A binder for this site on glutathione-specific gamma-glutamylcyclotransferase from Hyphomicrobiales faced a chemically mixed surface, where proline-rich loops lay beside helices bearing both aliphatic and charged side chains. All structures and binding effects described here were computed from models of the complex, and none was measured.

Target sequence: MSKTRQMRLTQRHVDRVQRAVADPGPKLLPGFRTATDADYAEAVAGMLATRPEGGFWLFGYGSLIWRPETAHEEKRMARAIGWHRRFCLGPDYRYRGSHDHPGLMMALDRGGSCTGMAYRLPEAGLEQELHRLIRRELSQLPSAFPWRWIRIRTEEGPLTALTFAMDRNSPRYVAGLPDEEVAAVLATACGYLGSMAEYLFSTVSMLESLGIHDRSLWRLQALVAAHIEKLEQRGCDAPAVRP

Starting minibinder, 68 residues: MRELTPEEEELKRRKRMAVLHLNMIRKQWARLTDEEKDELVEAMAKQFNLTVEQMRQLVKDVYGYYKN

The predicted pose of the binder on its target:
Amino acid sequence: MSKTRQMRLTQRHVDRVQRAVADPGPKLLPGFRTATDADYAEAVAGMLATRPEGGFWLFGYGSLIWRPETAHEEKRMARAIGWHRRFCLGPDYRYRGSHDHPGLMMALDRGGSCTGMAYRLPEAGLEQELHRLIRRELSQLPSAFPWRWIRIRTEEGPLTALTFAMDRNSPRYVAGLPDEEVAAVLATACGYLGSMAEYLFSTVSMLESLGIHDRSLWRLQALVAAHIEKLEQRGCDAPAVRP
Amino acid sequence: MRELTPEEEELKRRKRMAVLHLNMIRKQWARLTDEEKDELVEAMAKQFNLTVEQMRQLVKDVYGYYKN
Repeated sequence: MSKTRQMRLTQRHVDRVQRAVADPGPKLLPGFRTATDADYAEAVAGMLATRPEGGFWLFGYGSLIWRPETAHEEKRMARAIGWHRRFCLGPDYRYRGSHDHPGLMMALDRGGSCTGMAYRLPEAGLEQELHRLIRRELSQLPSAFPWRWIRIRTEEGPLTALTFAMDRNSPRYVAGLPDEEVAAVLATACGYLGSMAEYLFSTVSMLESLGIHDRSLWRLQALVAAHIEKLEQRGCDAPAVRP
Repeated sequence: MRELTPEEEELKRRKRMAVLHLNMIRKQWARLTDEEKDELVEAMAKQFNLTVEQMRQLVKDVYGYYKN
């Protein structure tokens, strides 16, 4: 007998914690500097100089799956061996977290495997598209999740694809948090782009609609829902809305 | 066996949130000067509505040290 999988985390949970948060603007962490046009040009040149044969492929494992902004000619479901999704990039005080409730962002970390989507970028206008991509993904240097080439498997054979993966030496790498503690962060964090609960809900929903079953995220969405429900029961932890 | 008062439960929650934050910034903390550590502890005490002494104790509990 096959059980229907239903997410415990729902739009109602997201609505409960979603709130308007003003953008505090960029803030440099100690030892970091803002990326410049020269830095973006260097990154794009590096990608082009090291590109594999057989087209330019981009591997998406998070927001690219449910909010694809990159032009593409083809897409394939793909599996990266030795890399998995993990909430290990933080703290986020701006995008999906705030000073009062810092967030924890998802990145590609070493270990396990990750099924996501590979996108083949058009050769026409490729350099301009890479400039758009790197400006979205790189704001401060050194990057906590630098670009790199990884091997991925598709139904039509192996490919080498560009992705952005966690640098474990970065001061922004957050290791060793149990899932309960990650869930506590995700249940309350909200920034000017929305809540972490919204991000998790959207990501898991899209993965499931594609037939992708990420065990770690499935467990986490259930824990986040439970944390939000506990906040409602106590009535004491409604996040404050700040202008 | 005595249940915690609402005030004691709230303090426990604030301390848990502060500990979680300390675990998220562990690598950043290691790179701070002693003056920057003092400033951050004062900011975190305000952020989590704890006394500075309470926040210092949490730093020692989580990291095993404070500049002192």

Each design was made from and compared with the parent, the best binder up to that point.

The first design carried R13E in binder helix 1, where R13 formed a salt bridge with target D237. Predicted binding was essentially unchanged. E13 made no stable contact, suggesting that the bridge had contributed little.

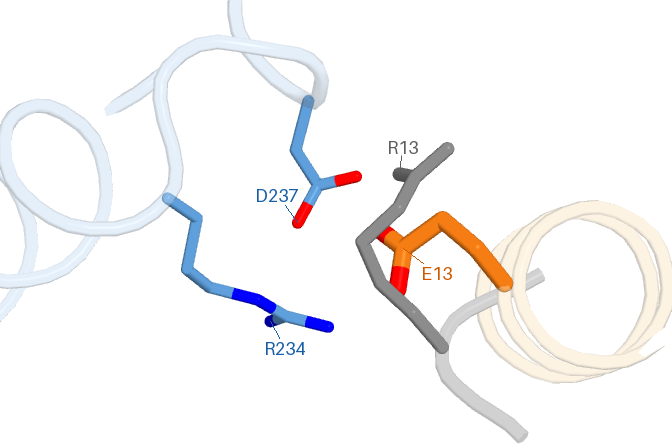
R13E is shown near target R234 and D237, with the old side chain gray, the new one orange and target residues blue. The close-ups each come from a single predicted structure, whose polar contacts are dashed; the text counts only contacts that most of the models share.

M24V replaced a methionine nestled among target P91, P102, L104, V174 and V185. Computed binding went down. The complex could not be modelled reliably, but the short, branched valine probably could not span this hydrophobic pocket.

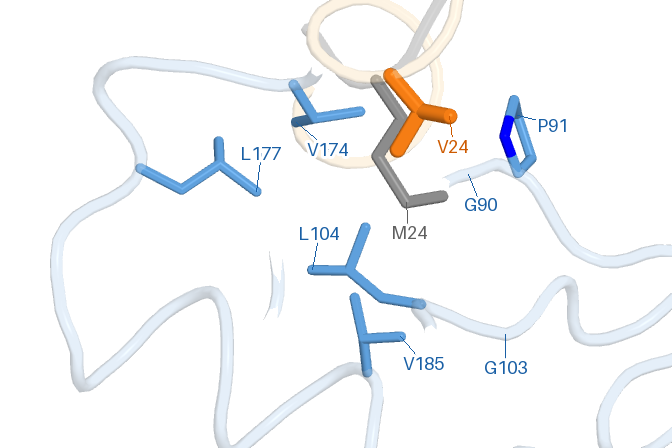
M24V is superposed on the parent pose near target P91, L104, V174 and V185.

L20K placed a positive charge where leucine had rested against target E181 and V185. The mutation was predicted to impair binding. No dependable binding mode emerged; despite the nearby glutamate, this position may need a nonpolar side chain.

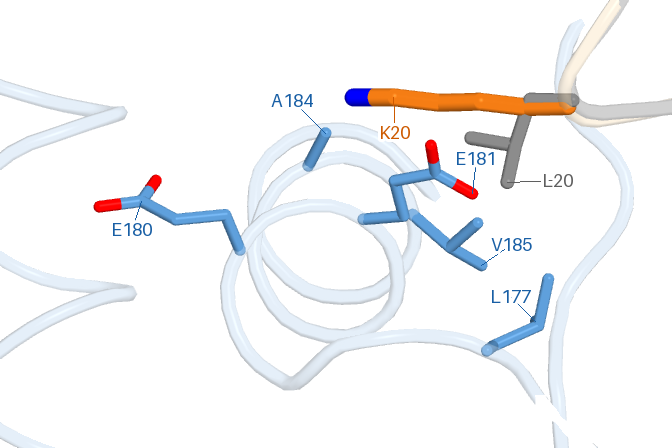
L20K is superposed on the parent pose near target L177, E181 and V185.

M24E/Q28V changed both the pocket methionine and a glutamine touching target L29 and P171. By the model, this design was less likely to bind, and its placement was uncertain. Burying a carboxylate is a plausible cost, although the two mutations were not separated.

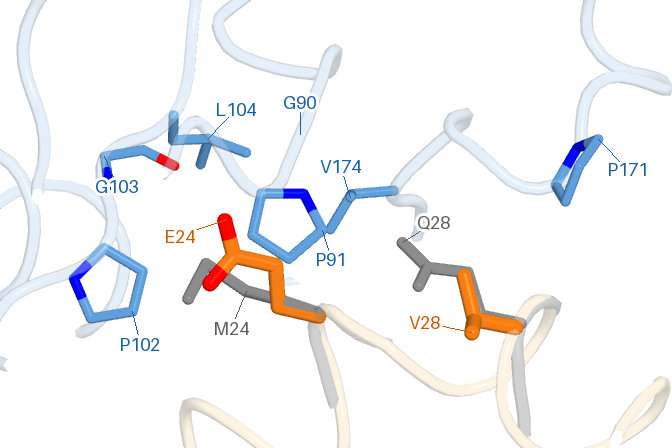
M24E/Q28V is superposed on the parent pose near target P91, L104 and P171.

L20F exchanged the leucine beside target E181 and V185 for an aromatic residue. Predicted binding was weaker. The model gave no trustworthy contacts, so a poor fit of the broad, rigid ring is only one possible reason.

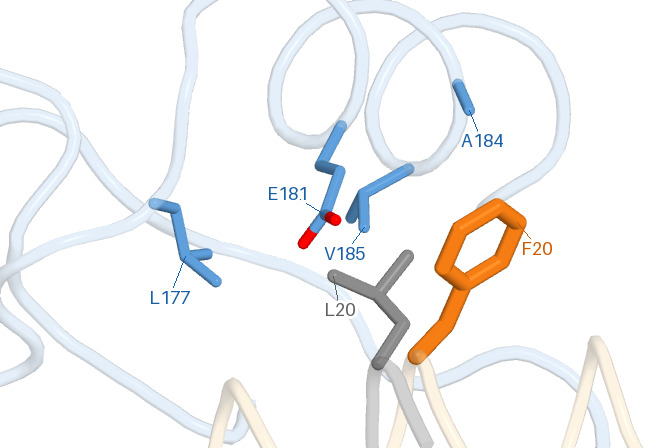
L20F is shown with target L177, E181, A184 and V185.

N23K lengthened and charged a side chain that lay against target L177. Computed binding went up sharply, and this design became the parent. K23 kept the L177 contact and added a salt bridge to target E181. Lysine seemed to suit both neighbours, offering methylene groups to the leucine and an ammonium group to the glutamate.

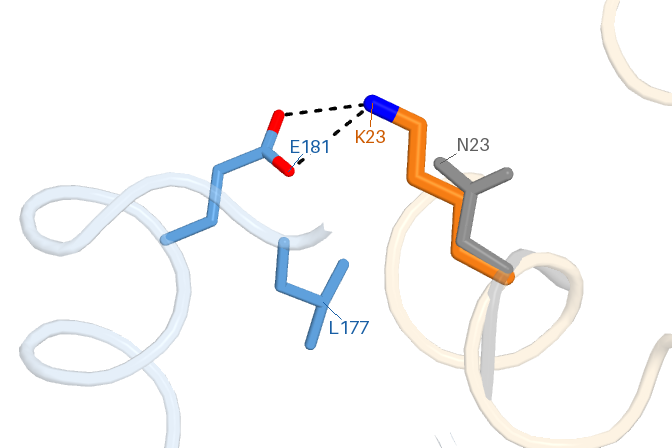
N23K is shown with target L177 and E181.

K23Y substituted tyrosine for the lysine engaging target L177 and E181. It was expected to reduce affinity. Y23 still touched L177 but formed no salt bridge, supporting a role for the charge. Elsewhere, binder M24 lost target V185, while binder M17 reached target H101 and binder M24 and F48 met target P102.

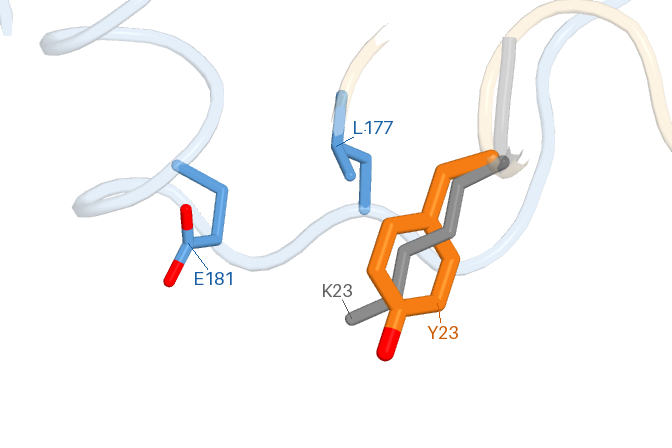
K23Y is shown with target L177 and E181.

R31K preserved the charge of an arginine leaning on target P171. Computed binding stayed about level, and R31 was retained. K31 traded the proline contact for a hydrogen bond to the backbone of target N169, perhaps an exchange of similar value.

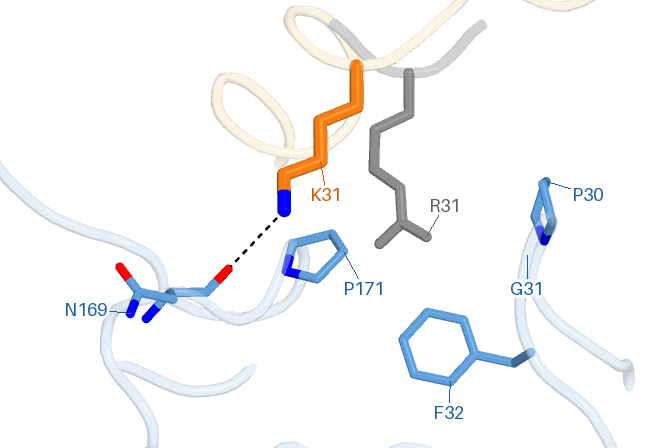
R31K is shown with target P30, N169 and P171.

L20M/I25Y altered a leucine that touched target E181 in this parent and an isoleucine resting on target P91. The pair was predicted to impair binding. M20 reached target L177, E181 and V185, Y25 stayed on P91, and binder M24 gained target P102. These added contacts did not explain the result, and neither mutation could be singled out.

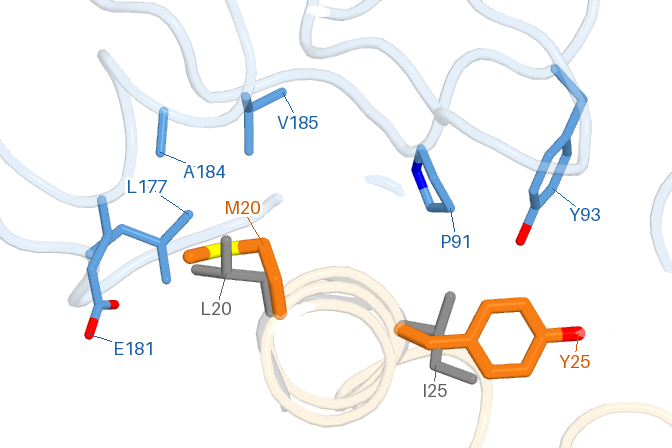
L20M/I25Y is shown with target P91, Y93, L177, E181 and V185.

R16Y replaced a helix 1 arginine that had no persistent contact with the target. Predicted binding was much stronger, and the mutation joined N23K in the parent. Y16 lay against target A184. Its ring may have covered the small nonpolar alanine, although removing the arginine could also have helped.

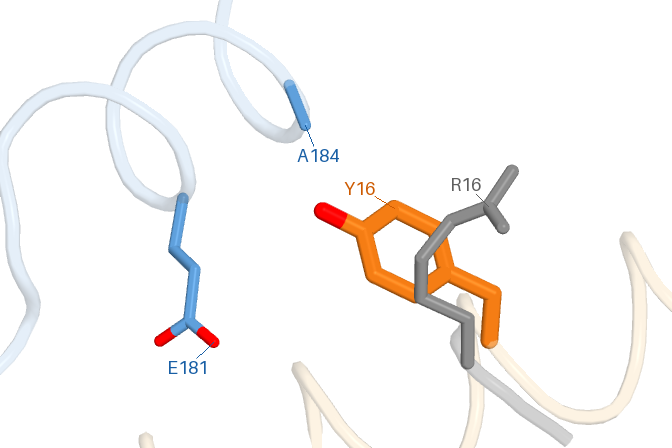
R16Y is shown with target E181 and A184.

K23Q/M24E changed the lysine contacting target L177 and E181 and the methionine contacting target P91, L104, V174 and V185. Computed binding went down steeply, and the binder could not be placed with confidence. Losing the salt bridge and putting a charge in the pocket probably both contributed.

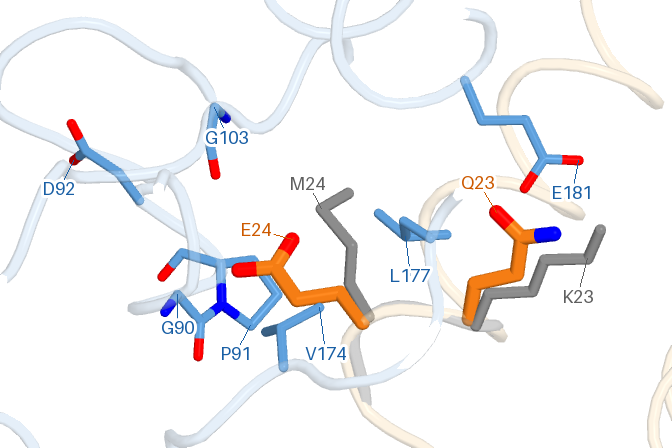
K23Q/M24E is superposed on the parent pose near target P91, V174, L177 and E181.

F48I, in binder helix 2, replaced a phenylalanine that only grazed target D100 and P102. Predicted affinity hardly moved, and the parent was kept. I48 just brushed D100, consistent with a peripheral role. Binder M24 gained target P102 and binder Q28 hydrogen-bonded to the backbone of target G90, while binder Q47 lost its bond to the backbone of target H99.

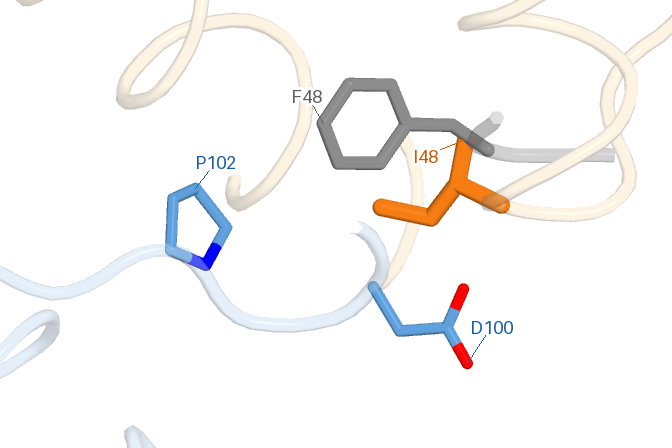
F48I is shown with target D100 and P102.

Y16F/Q28E removed the hydroxyl from the ring on target A184 and made the glutamine beside target P171 acidic. The model rated this design less likely to bind. F16 maintained the A184 contact, whereas E28 only skimmed target L29, P30 and P171. A carboxylate may be poorly suited to these nonpolar loop residues, but a role for the lost hydroxyl could not be excluded.

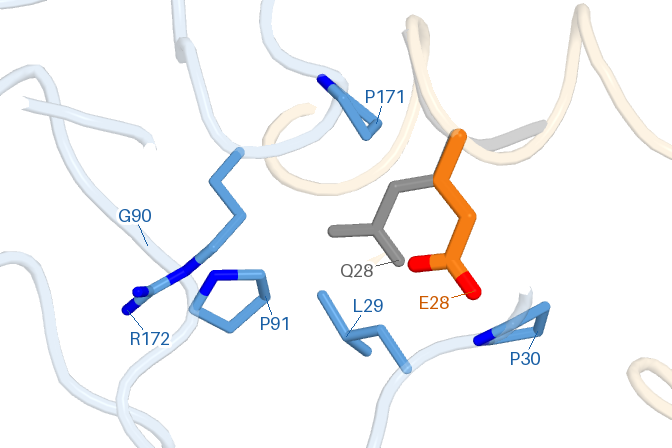
Q28E is shown with target L29, P30 and P171.

L20Q put a neutral amide in place of the leucine against target E181 and V185. It was expected to reduce affinity greatly. Q20 made only glancing contact with target E181, A184 and V185, although binder M17 gained target H101. As with lysine, a polar end group appeared to be a poor substitute for aliphatic packing.

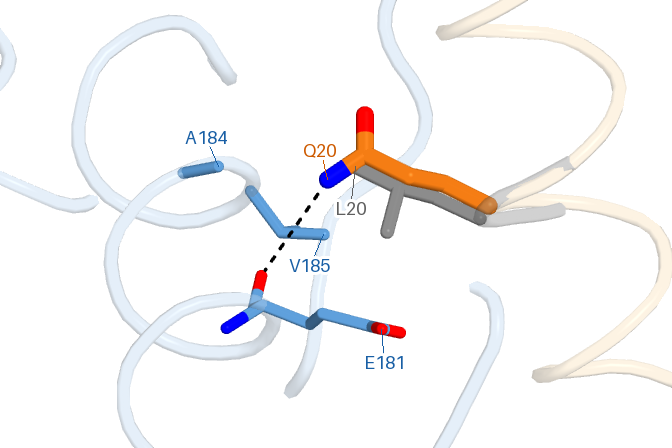
L20Q is shown with target E181, A184 and V185.

M24L introduced a branched hydrophobic residue where methionine met target P91, L104, V174 and V185. Predicted binding was weaker. L24 gained target P102 but lacked the V174 contact, and binder L20 lost target V185. Together with M24V, this suggested that the pocket preferred the reach and flexibility of an unbranched chain.

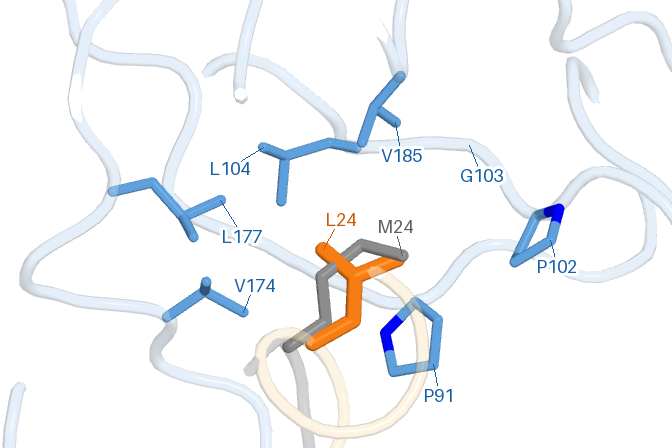
M24L is shown with target P91, P102, L104, V174 and V185.

F48Q replaced the ring at the fringe of target D100 and P102 with a polar side chain. Computed binding was much the same, so F48 remained. Q48 hydrogen-bonded to the D100 backbone, and binder M17, M24 and Q47 gained contacts with target H101, P102 and D100, respectively. Q47 also lost its bond to the backbone of target H99, possibly offsetting these gains.

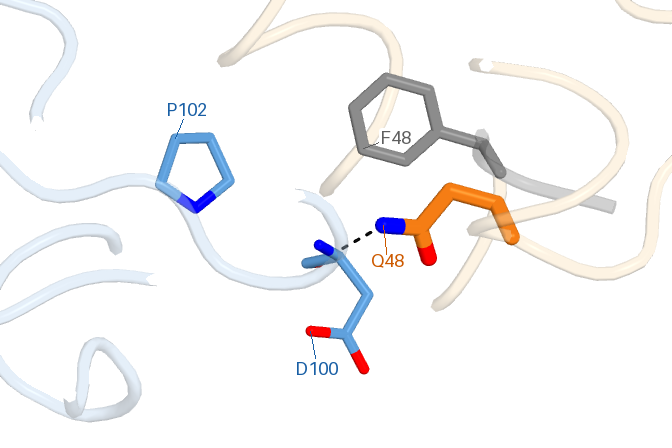
F48Q is shown with target D100 and P102.

L20I/Q47N reshaped the leucine on target E181 and V185 and shortened the glutamine that touched target H99 and bonded to its backbone. The combination was predicted to improve binding and was carried forward. I20 contacted target L177 and E181, while N47 lay against target H99 and D100 without the hydrogen bond. Binder M17 settled onto target A184 and V185, contacts that binder Y16 and M24 respectively gave up, and binder Q28 bonded to the backbone of target G90. The gain may reflect this wider repacking and could not be assigned to either mutation.

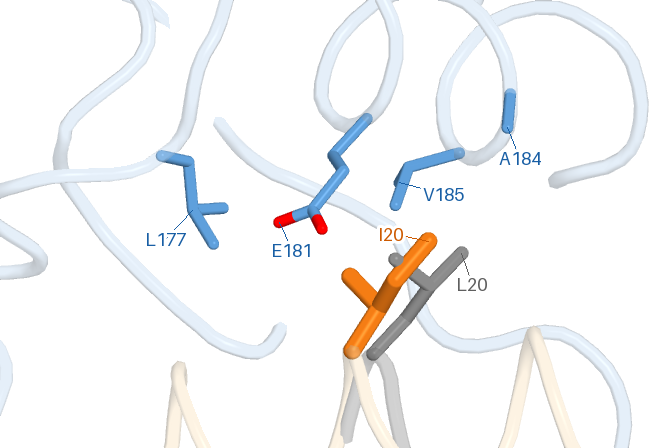
L20I is shown with target L177, E181, A184 and V185.

The best design overall was R16Y/L20I/N23K/Q47N. Its interface was modelled with confidence, and its predicted binding was far stronger than that of the starting design.

Best sequence: MRELTPEEEELKRRKYMAVIHLKMIRKQWARLTDEEKDELVEAMAKNFNLTVEQMRQLVKDVYGYYKN

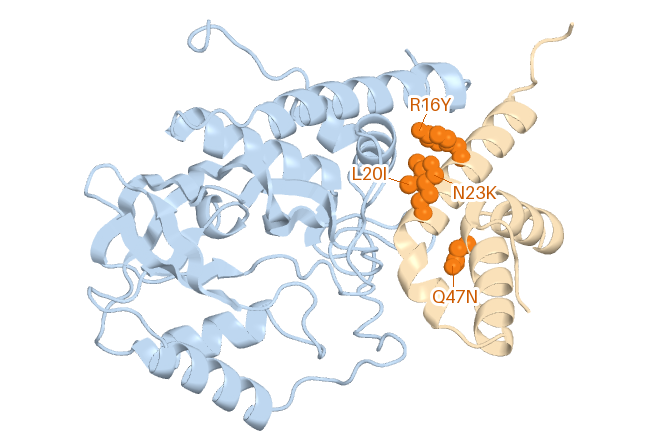
The whole complex is shown with the target pale blue, the binder pale orange and the side chains of R16Y/L20I/N23K/Q47N as orange spheres.

The predictions favored an interface carried mainly by binder helix 1. They preferred flexible M24 in the pocket of target P91, L104 and V174, a branched aliphatic residue at binder position 20, and K23 lying across target L177 to pair with E181. Tyrosine was strongly favored over arginine at binder position 16, although its contact with target A184 did not persist. Binder H21 and K27 hydrogen-bonded to target Y93 and the R168 backbone, respectively, but were never varied. Binder positions 13, 31 and 48 tolerated the mutations tried, whereas 25, 28 and 47 were changed only in pairs, leaving their preferences unresolved. The models argued against polar, charged or aromatic residues at binder position 20, branched or acidic ones at 24, and loss of the positive charge at 23.